Interviewer: How does a binder cover a surface where acidic side chains, which favor water or polar partners, lie beside a nonpolar patch and open loop backbone? That is the problem at this site on a type II toxin-antitoxin system RelE/ParE family toxin.

The target sequence is: MLPSRIKYADEKVQKEFERLKEKNPELYKWINNAMDILEEDAHSGIQIQKRLIPYEYIKKYSVDNLWKYNLPKGWRLIYFIGHEEIVVICIILEWFDHKRYERRFRY

The starting minibinder is: HDDDDDDAVVDPEDAREINRLFRIIFRILRRLAALKAQGDGNEAEIARLYRQLEQNYKRFLQLSRRNPRRRFYYLRRAVVRAIYRLLDQ

The predicted pose of the binder on its target:
Amino acid sequence: MLPSRIKYADEKVQKEFERLKEKNPELYKWINNAMDILEEDAHSGIQIQKRLIPYEYIKKYSVDNLWKYNLPKGWRLIYFIGHEEIVVICIILEWFDHKRYERRFRY
Amino acid sequence: HDDDDDDAVVDPEDAREINRLFRIIFRILRRLAALKAQGDGNEAEIARLYRQLEQNYKRFLQLSRRNPRRRFYYLRRAVVRAIYRLLDQ
């Protein structure tokens, strides 16, 4: 697999990420480090089984795959993988602390 | 991280292979850039070179990641940026 290109699901996600630089610089740094790793190989996260994908993601983003990348202190970065010709695209969706992740994913 | 990155034990055979793969990857990238600049007529060679690029990149990534030295991280970043530049044409 060749390197992936990082994209955001929409402008709202991108703006929320950039605001983290001021609001939560530690999380901003962790997500940037994760993006570097995902650029190298988008399969570096953990794929969520298709039957466990929360319906909200299917409804909102029409995804057929969903992945999580574990960050420090129980945070998760949520993304999916798409293609543009030979280029793998890693599309950043959301990030959650542990409590919010459990609520969304209802384990 | 600092001590592990700077003082990490690296398998010397892996280090040599990482450097060799880095050079091979850039040779392939230069060839691809030249062929794409020539325009039509090189599609089969371009496809073959993309397959070779992927194979060499996969091995380079595997070896450089299992040898956690800061230099190898920067080599990975250089390769990723060079591939992006090629794909942007």

Designer: All structures and outcomes here are computed predictions, and none comes from an experiment. The binder approaches with its second and third helices. They face the target's helical D36, E39 and E40, its N-terminal stretch from M1 to R5, and its nonpolar I86 and V87.

Interviewer: What does Y84Q, on the binder's third helix, do?

Designer: Predicted affinity increases, and this variant becomes the running best. Tyrosine hydrogen-bonds to the backbone of target S4 and lies against S4, R5 and E39. Glutamine keeps that bond and adds a backbone hydrogen bond with R5 and a hydrogen bond to E39. Its amide can both donate and accept, which probably suits this polar spot.

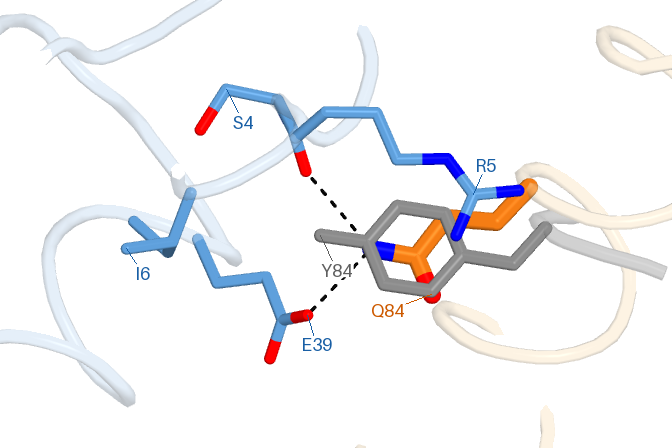
Y84Q beside target S4, R5 and E39, with the old side chain gray, the new one orange and target residues blue. Only one of the repeated predictions is pictured each time, with dashes for its possible hydrogen bonds; some don't hold up in repeat predictions, and the text doesn't count them.

Interviewer: What about Q84F/L87I?

Designer: Predicted affinity is about unchanged, so the running best stays. Phenylalanine trades glutamine's hydrogen bonds for packing against target P3, S4 and R5, while isoleucine keeps target V87 but loses I86. Binder R77 and R81 also lose salt bridges. The ring's packing may offset these losses, but the two mutations cannot be judged separately.

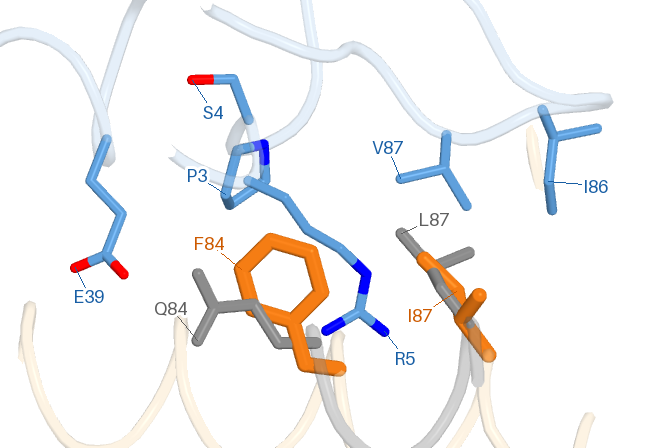
Q84F/L87I with target P3, S4, R5, E39, I86 and V87.

Interviewer: And L87W, near the end of that helix?

Designer: It comes out ahead in the prediction and is carried forward with Y84Q. Leucine touches target I86 and V87, whereas tryptophan gives up I86 and spreads across P3, S4 and V87. The broad ring seems to help by bridging two segments of the target.

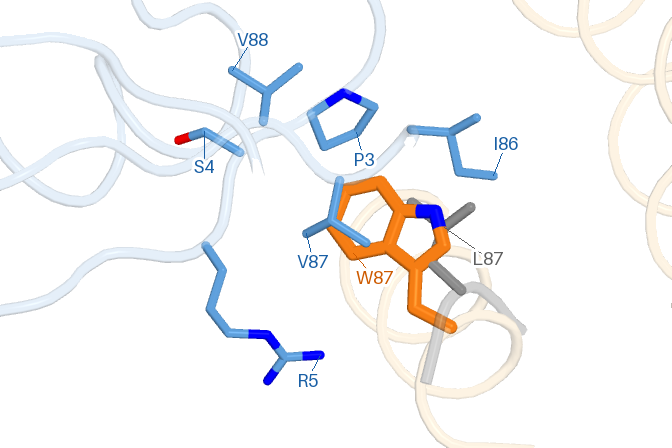
L87W with target P3, S4, I86 and V87.

Interviewer: How does Q84R fare?

Designer: Predicted affinity is lower than for the running best. Arginine forms a salt bridge with target E39, but the hydrogen bonds with S4 and R5 disappear, as does binder R77's bridge to target D36. The new charge pair apparently does not repay those losses.

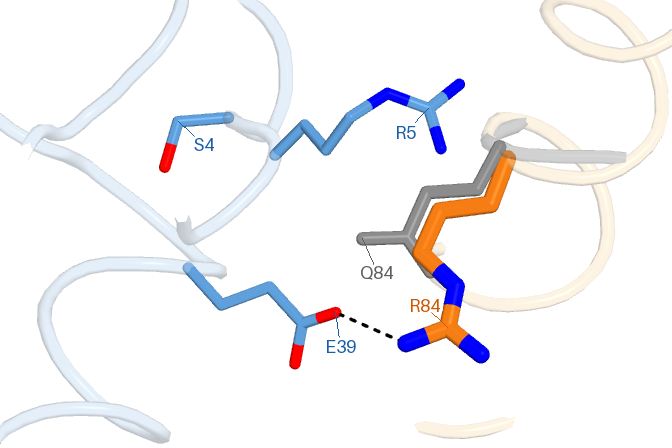
Q84R with target S4, R5 and E39.

Interviewer: On the binder's second helix, what happens with Y57M?

Designer: Predicted affinity decreases sharply. Tyrosine rests on target L2 and P3 and hydrogen-bonds to the backbone of E40, while methionine retains only P3. A ring tipped with a hydroxyl can serve both the nonpolar and polar parts of the site, which a flexible thioether probably cannot.

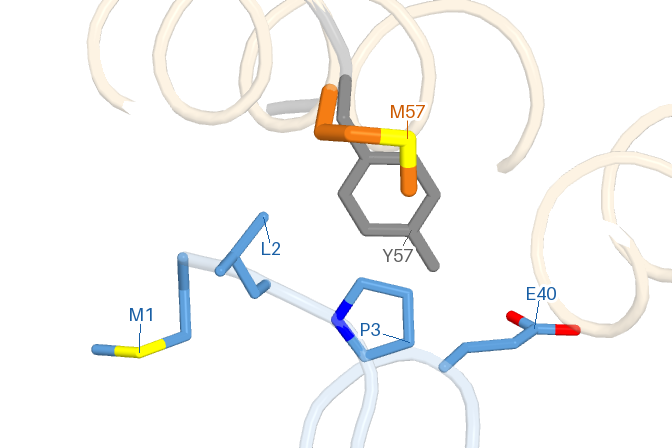
Y57M with target M1, L2, P3 and E40.

Interviewer: What does R76K do on the third helix?

Designer: This variant comes out behind in the prediction. Both side chains lie against target E40 and form a salt bridge with it, so the contacts do not explain the difference.

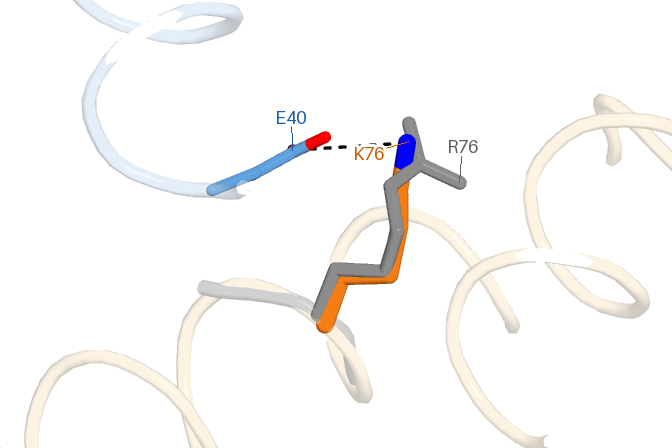
R76K with target E40.

Interviewer: And R76I?

Designer: Predicted affinity holds roughly level, and arginine stays in the running best. Isoleucine loses the salt bridge but still leans on target E40. Taken with the lysine result, this suggests that positive charge is not what decides this position.

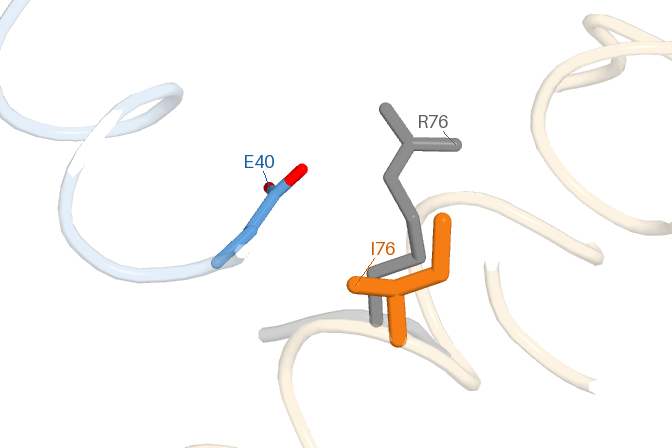
R76I with target E40.

Interviewer: How about Y57W/L61R, both on the second helix?

Designer: The pair has lower predicted affinity. Tryptophan preserves tyrosine's contacts and adds packing against target E40. Arginine keeps leucine's contact with E40 and forms salt bridges to target E40 and D41. However, binder R65 loses its hydrogen bond to the backbone of target I37. That loss, or the cost of burying charge, may outweigh the gains, though neither mutation can be singled out.

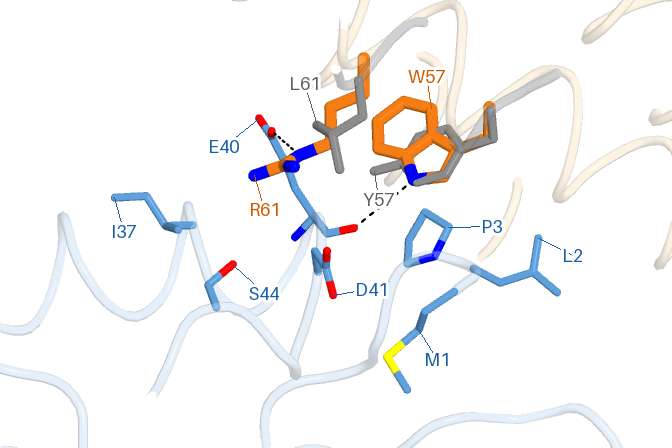
Y57W/L61R with target L2, P3, I37, E40 and D41.

Interviewer: What is the result of Q84K?

Designer: Predicted affinity decreases. Like arginine, lysine pairs with target E39 but gives up the bonds with S4 and R5, and binder R77 again loses target D36. Both results suggest that a nearby acid is not reason enough to replace a well-placed amide with a cation.

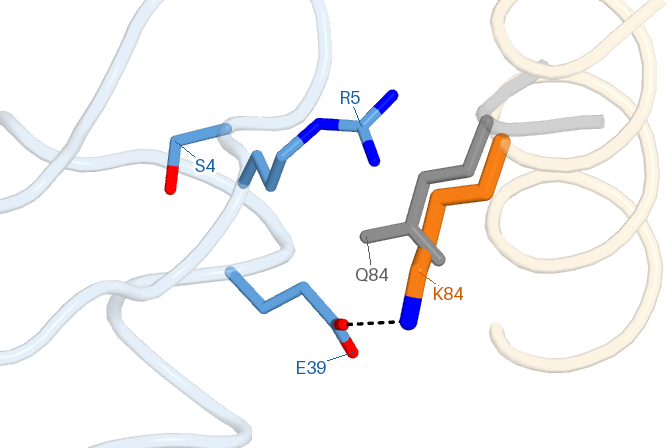
Q84K with target S4, R5 and E39.

Interviewer: And R65K, on the second helix?

Designer: It falls behind in the prediction. Lysine maintains the salt bridge to target E40 but not the hydrogen bond to the I37 backbone, and binder R77's bridge to target D36 goes too. Arginine's branched guanidinium group is probably better at engaging several partners at once.

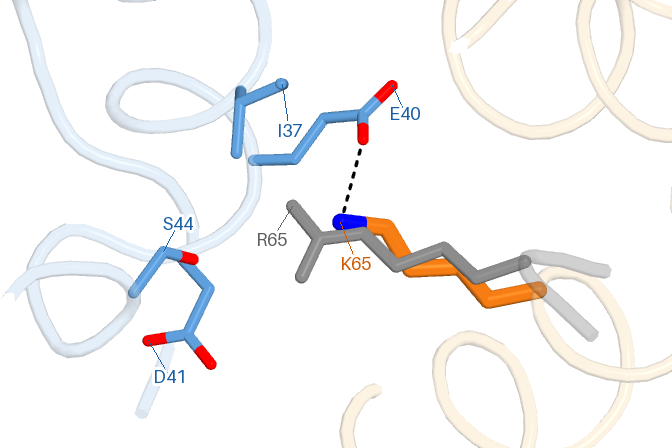
R65K with target I37, E40, D41 and S44.

Interviewer: What about the third-helix neighbors, I83M/Q84L?

Designer: Predicted affinity is lower. Methionine keeps isoleucine's contact with target P3 and reaches L2, while binder W87 shifts from target S4 to L2. Leucine sits against target R5 and E39 without glutamine's hydrogen bonds. Leaving those polar groups unpartnered is a plausible cost, but this variant does not isolate it.

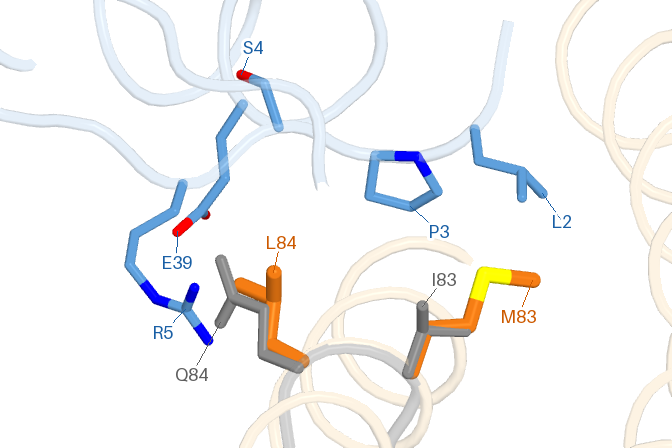
I83M/Q84L with target L2, P3, S4, R5 and E39.

Interviewer: How does W87I compare?

Designer: It comes out far behind in the prediction. Where tryptophan covers target P3, S4 and V87, isoleucine only grazes V87. Since leucine also trails tryptophan, this position seems to reward reach and surface area beyond simple hydrophobicity.

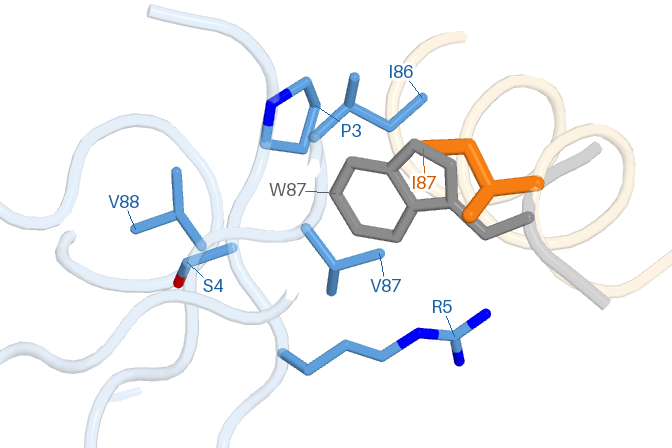
W87I with target P3, S4 and V87.

Interviewer: What does L53K do on the second helix?

Designer: Predicted affinity decreases. Leucine nestles against target L2, but lysine finds no lasting partner. Binder Y50 loses target I86, and target M1 moves from binder E54 to Y57, K58 and L61. A charged group is probably a poor neighbor for the target's leucine.

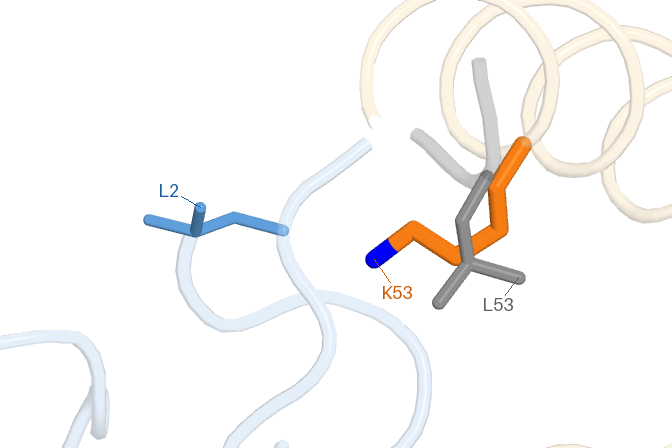
L53K with target L2.

Interviewer: And R76Y/V80L, on the third helix?

Designer: Predicted affinity is far lower. In the running best, binder R76 pairs with target E40, and binder V80 fits against target P3, E39 and E40. The variant has no reliable bound arrangement, so its contacts are unknown. Crowding is possible, but either mutation could be responsible.

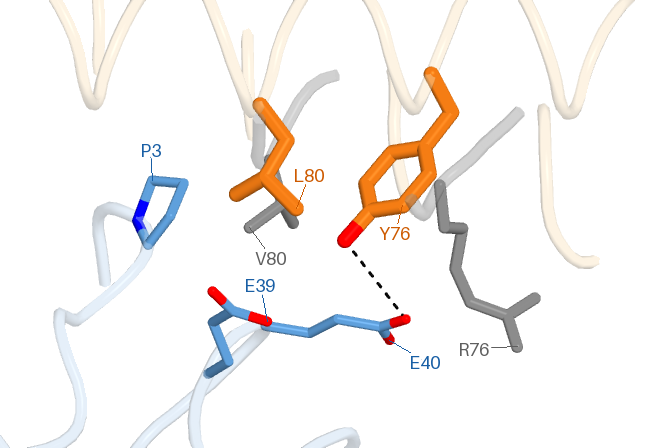
R76Y/V80L with target P3, E39 and E40.

Interviewer: What happens with L61K?

Designer: There is a large decrease in predicted affinity. Lysine leaves leucine's place against target E40 to form a salt bridge with D41, and binder R65 loses its bond to the target's I37 backbone. That bond also disappears in the variant containing L61R, so a cation here may unsettle the neighboring arginine.

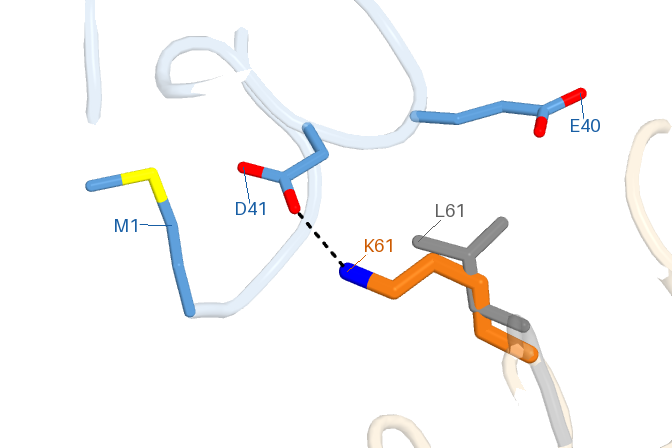
L61K with target M1, E40 and D41.

Interviewer: How about E54S/R77K, with one mutation on each of the two helices?

Designer: Predicted affinity is higher, and both join the running best. Serine keeps glutamate's hydrogen bond to the target's M1 backbone and its contact with L2, while M1 now rests against binder Y57, K58 and L61 instead. Lysine retains the salt bridges to target D36 and E39 and adds E40. Either mutation could drive the gain. Similar M1 packing appears with L53K, so that alone does not ensure an improvement.

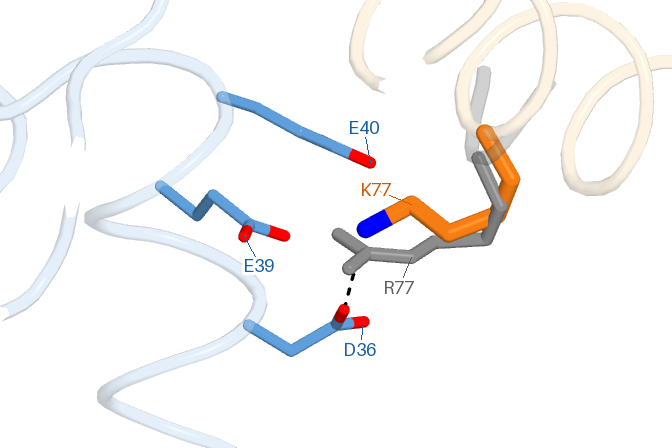
R77K with target D36, E39 and E40.

Interviewer: What does Y57D do to that design?

Designer: It lands far behind in the prediction. Tyrosine now touches target M1, L2 and P3 and bonds to the E40 backbone, whereas the aspartate variant cannot be placed with confidence. Losing the ring probably hurts, as with methionine, and a negative charge near target E40 may add repulsion.

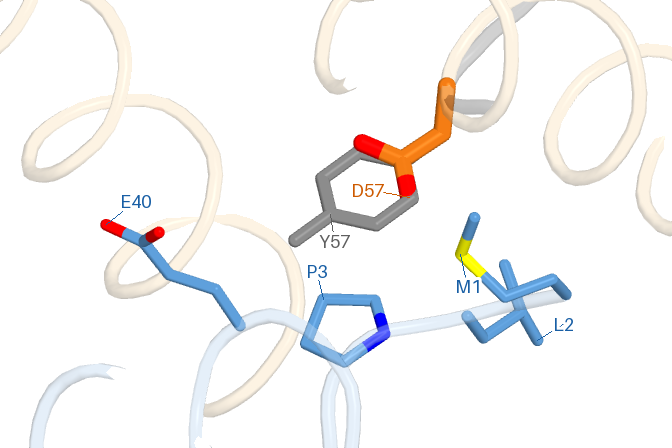
Y57D laid onto the earlier design's pose, with target M1, L2, P3 and E40.

Interviewer: And S54L?

Designer: Predicted affinity is lower. Leucine contacts target M1 and L2, but its side chain cannot hydrogen-bond to the M1 backbone as serine and glutamate do. Binder K58 and L61 lose M1, and binder W87 exchanges target R5 for I86. A small polar residue may hold the target's N-terminus better.

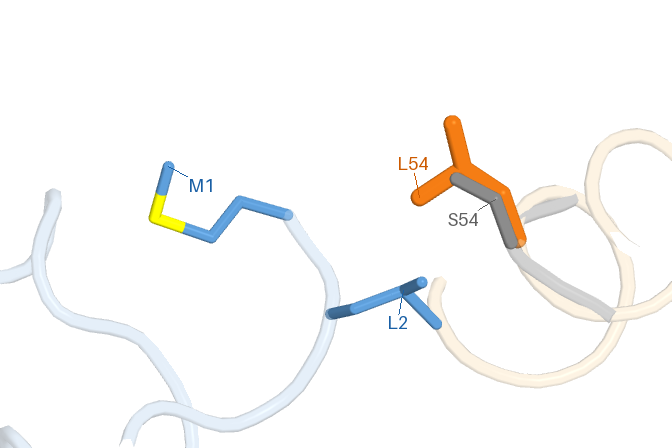
S54L with target M1 and L2.

Interviewer: What about K77E/V80N?

Designer: Predicted affinity decreases steeply, and no dependable binding geometry emerges. Glutamate replaces a lysine that pairs with target D36, E39 and E40, so repulsion is likely. Asparagine puts a polar group where valine meets target P3, E39 and E40. Their separate effects are unknown.

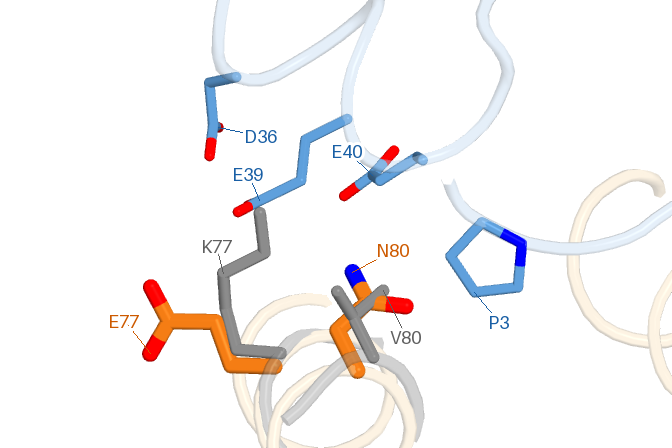
K77E/V80N laid onto the earlier design's pose, with target P3, D36, E39 and E40.

Interviewer: Which design is best overall?

Designer: The one carrying E54S/R77K/Y84Q/L87W. Its predicted affinity is far higher than the starting design's, and its interface is modelled with confidence.

Its sequence is: HDDDDDDAVVDPEDAREINRLFRIIFRILRRLAALKAQGDGNEAEIARLYRQLSQNYKRFLQLSRRNPRRRFYYLRKAVVRAIQRLWDQ

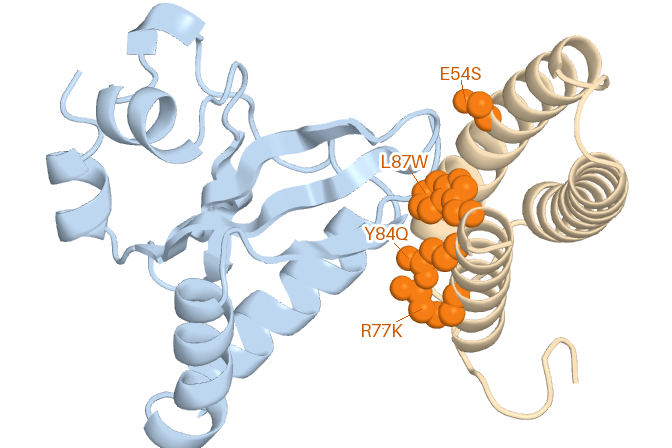
The final complex, with the target pale blue, the binder pale orange and the side chains that differ from the start as orange spheres.

Interviewer: What does this target want from a binder?

Designer: The predictions favor aromatic cover over the target's N-terminal stretch, with tyrosine at binder position 57 and tryptophan at 87. They favor hydrogen bonds to the target's backbone from glutamine at 84 and arginine at 65, although phenylalanine at 84 keeps pace when paired with L87I. Leucine suits binder positions 53 and 61. Serine at 54 and lysine at 77 are favored as a pair, meeting the target's N-terminus and acidic helix respectively. Binder position 76 accepts arginine or isoleucine, and valine is the cautious choice at 80, though it is never changed alone.

The predictions disfavor replacing the binder's rings at 57 and 87 with smaller side chains, leucine at 54, and an acid at 77 combined with a polar residue at 80. They also disfavor adding positive charge simply because the site is acidic: at binder positions 61 and 84, new salt bridges come with lost backbone hydrogen bonds and lower predicted affinity.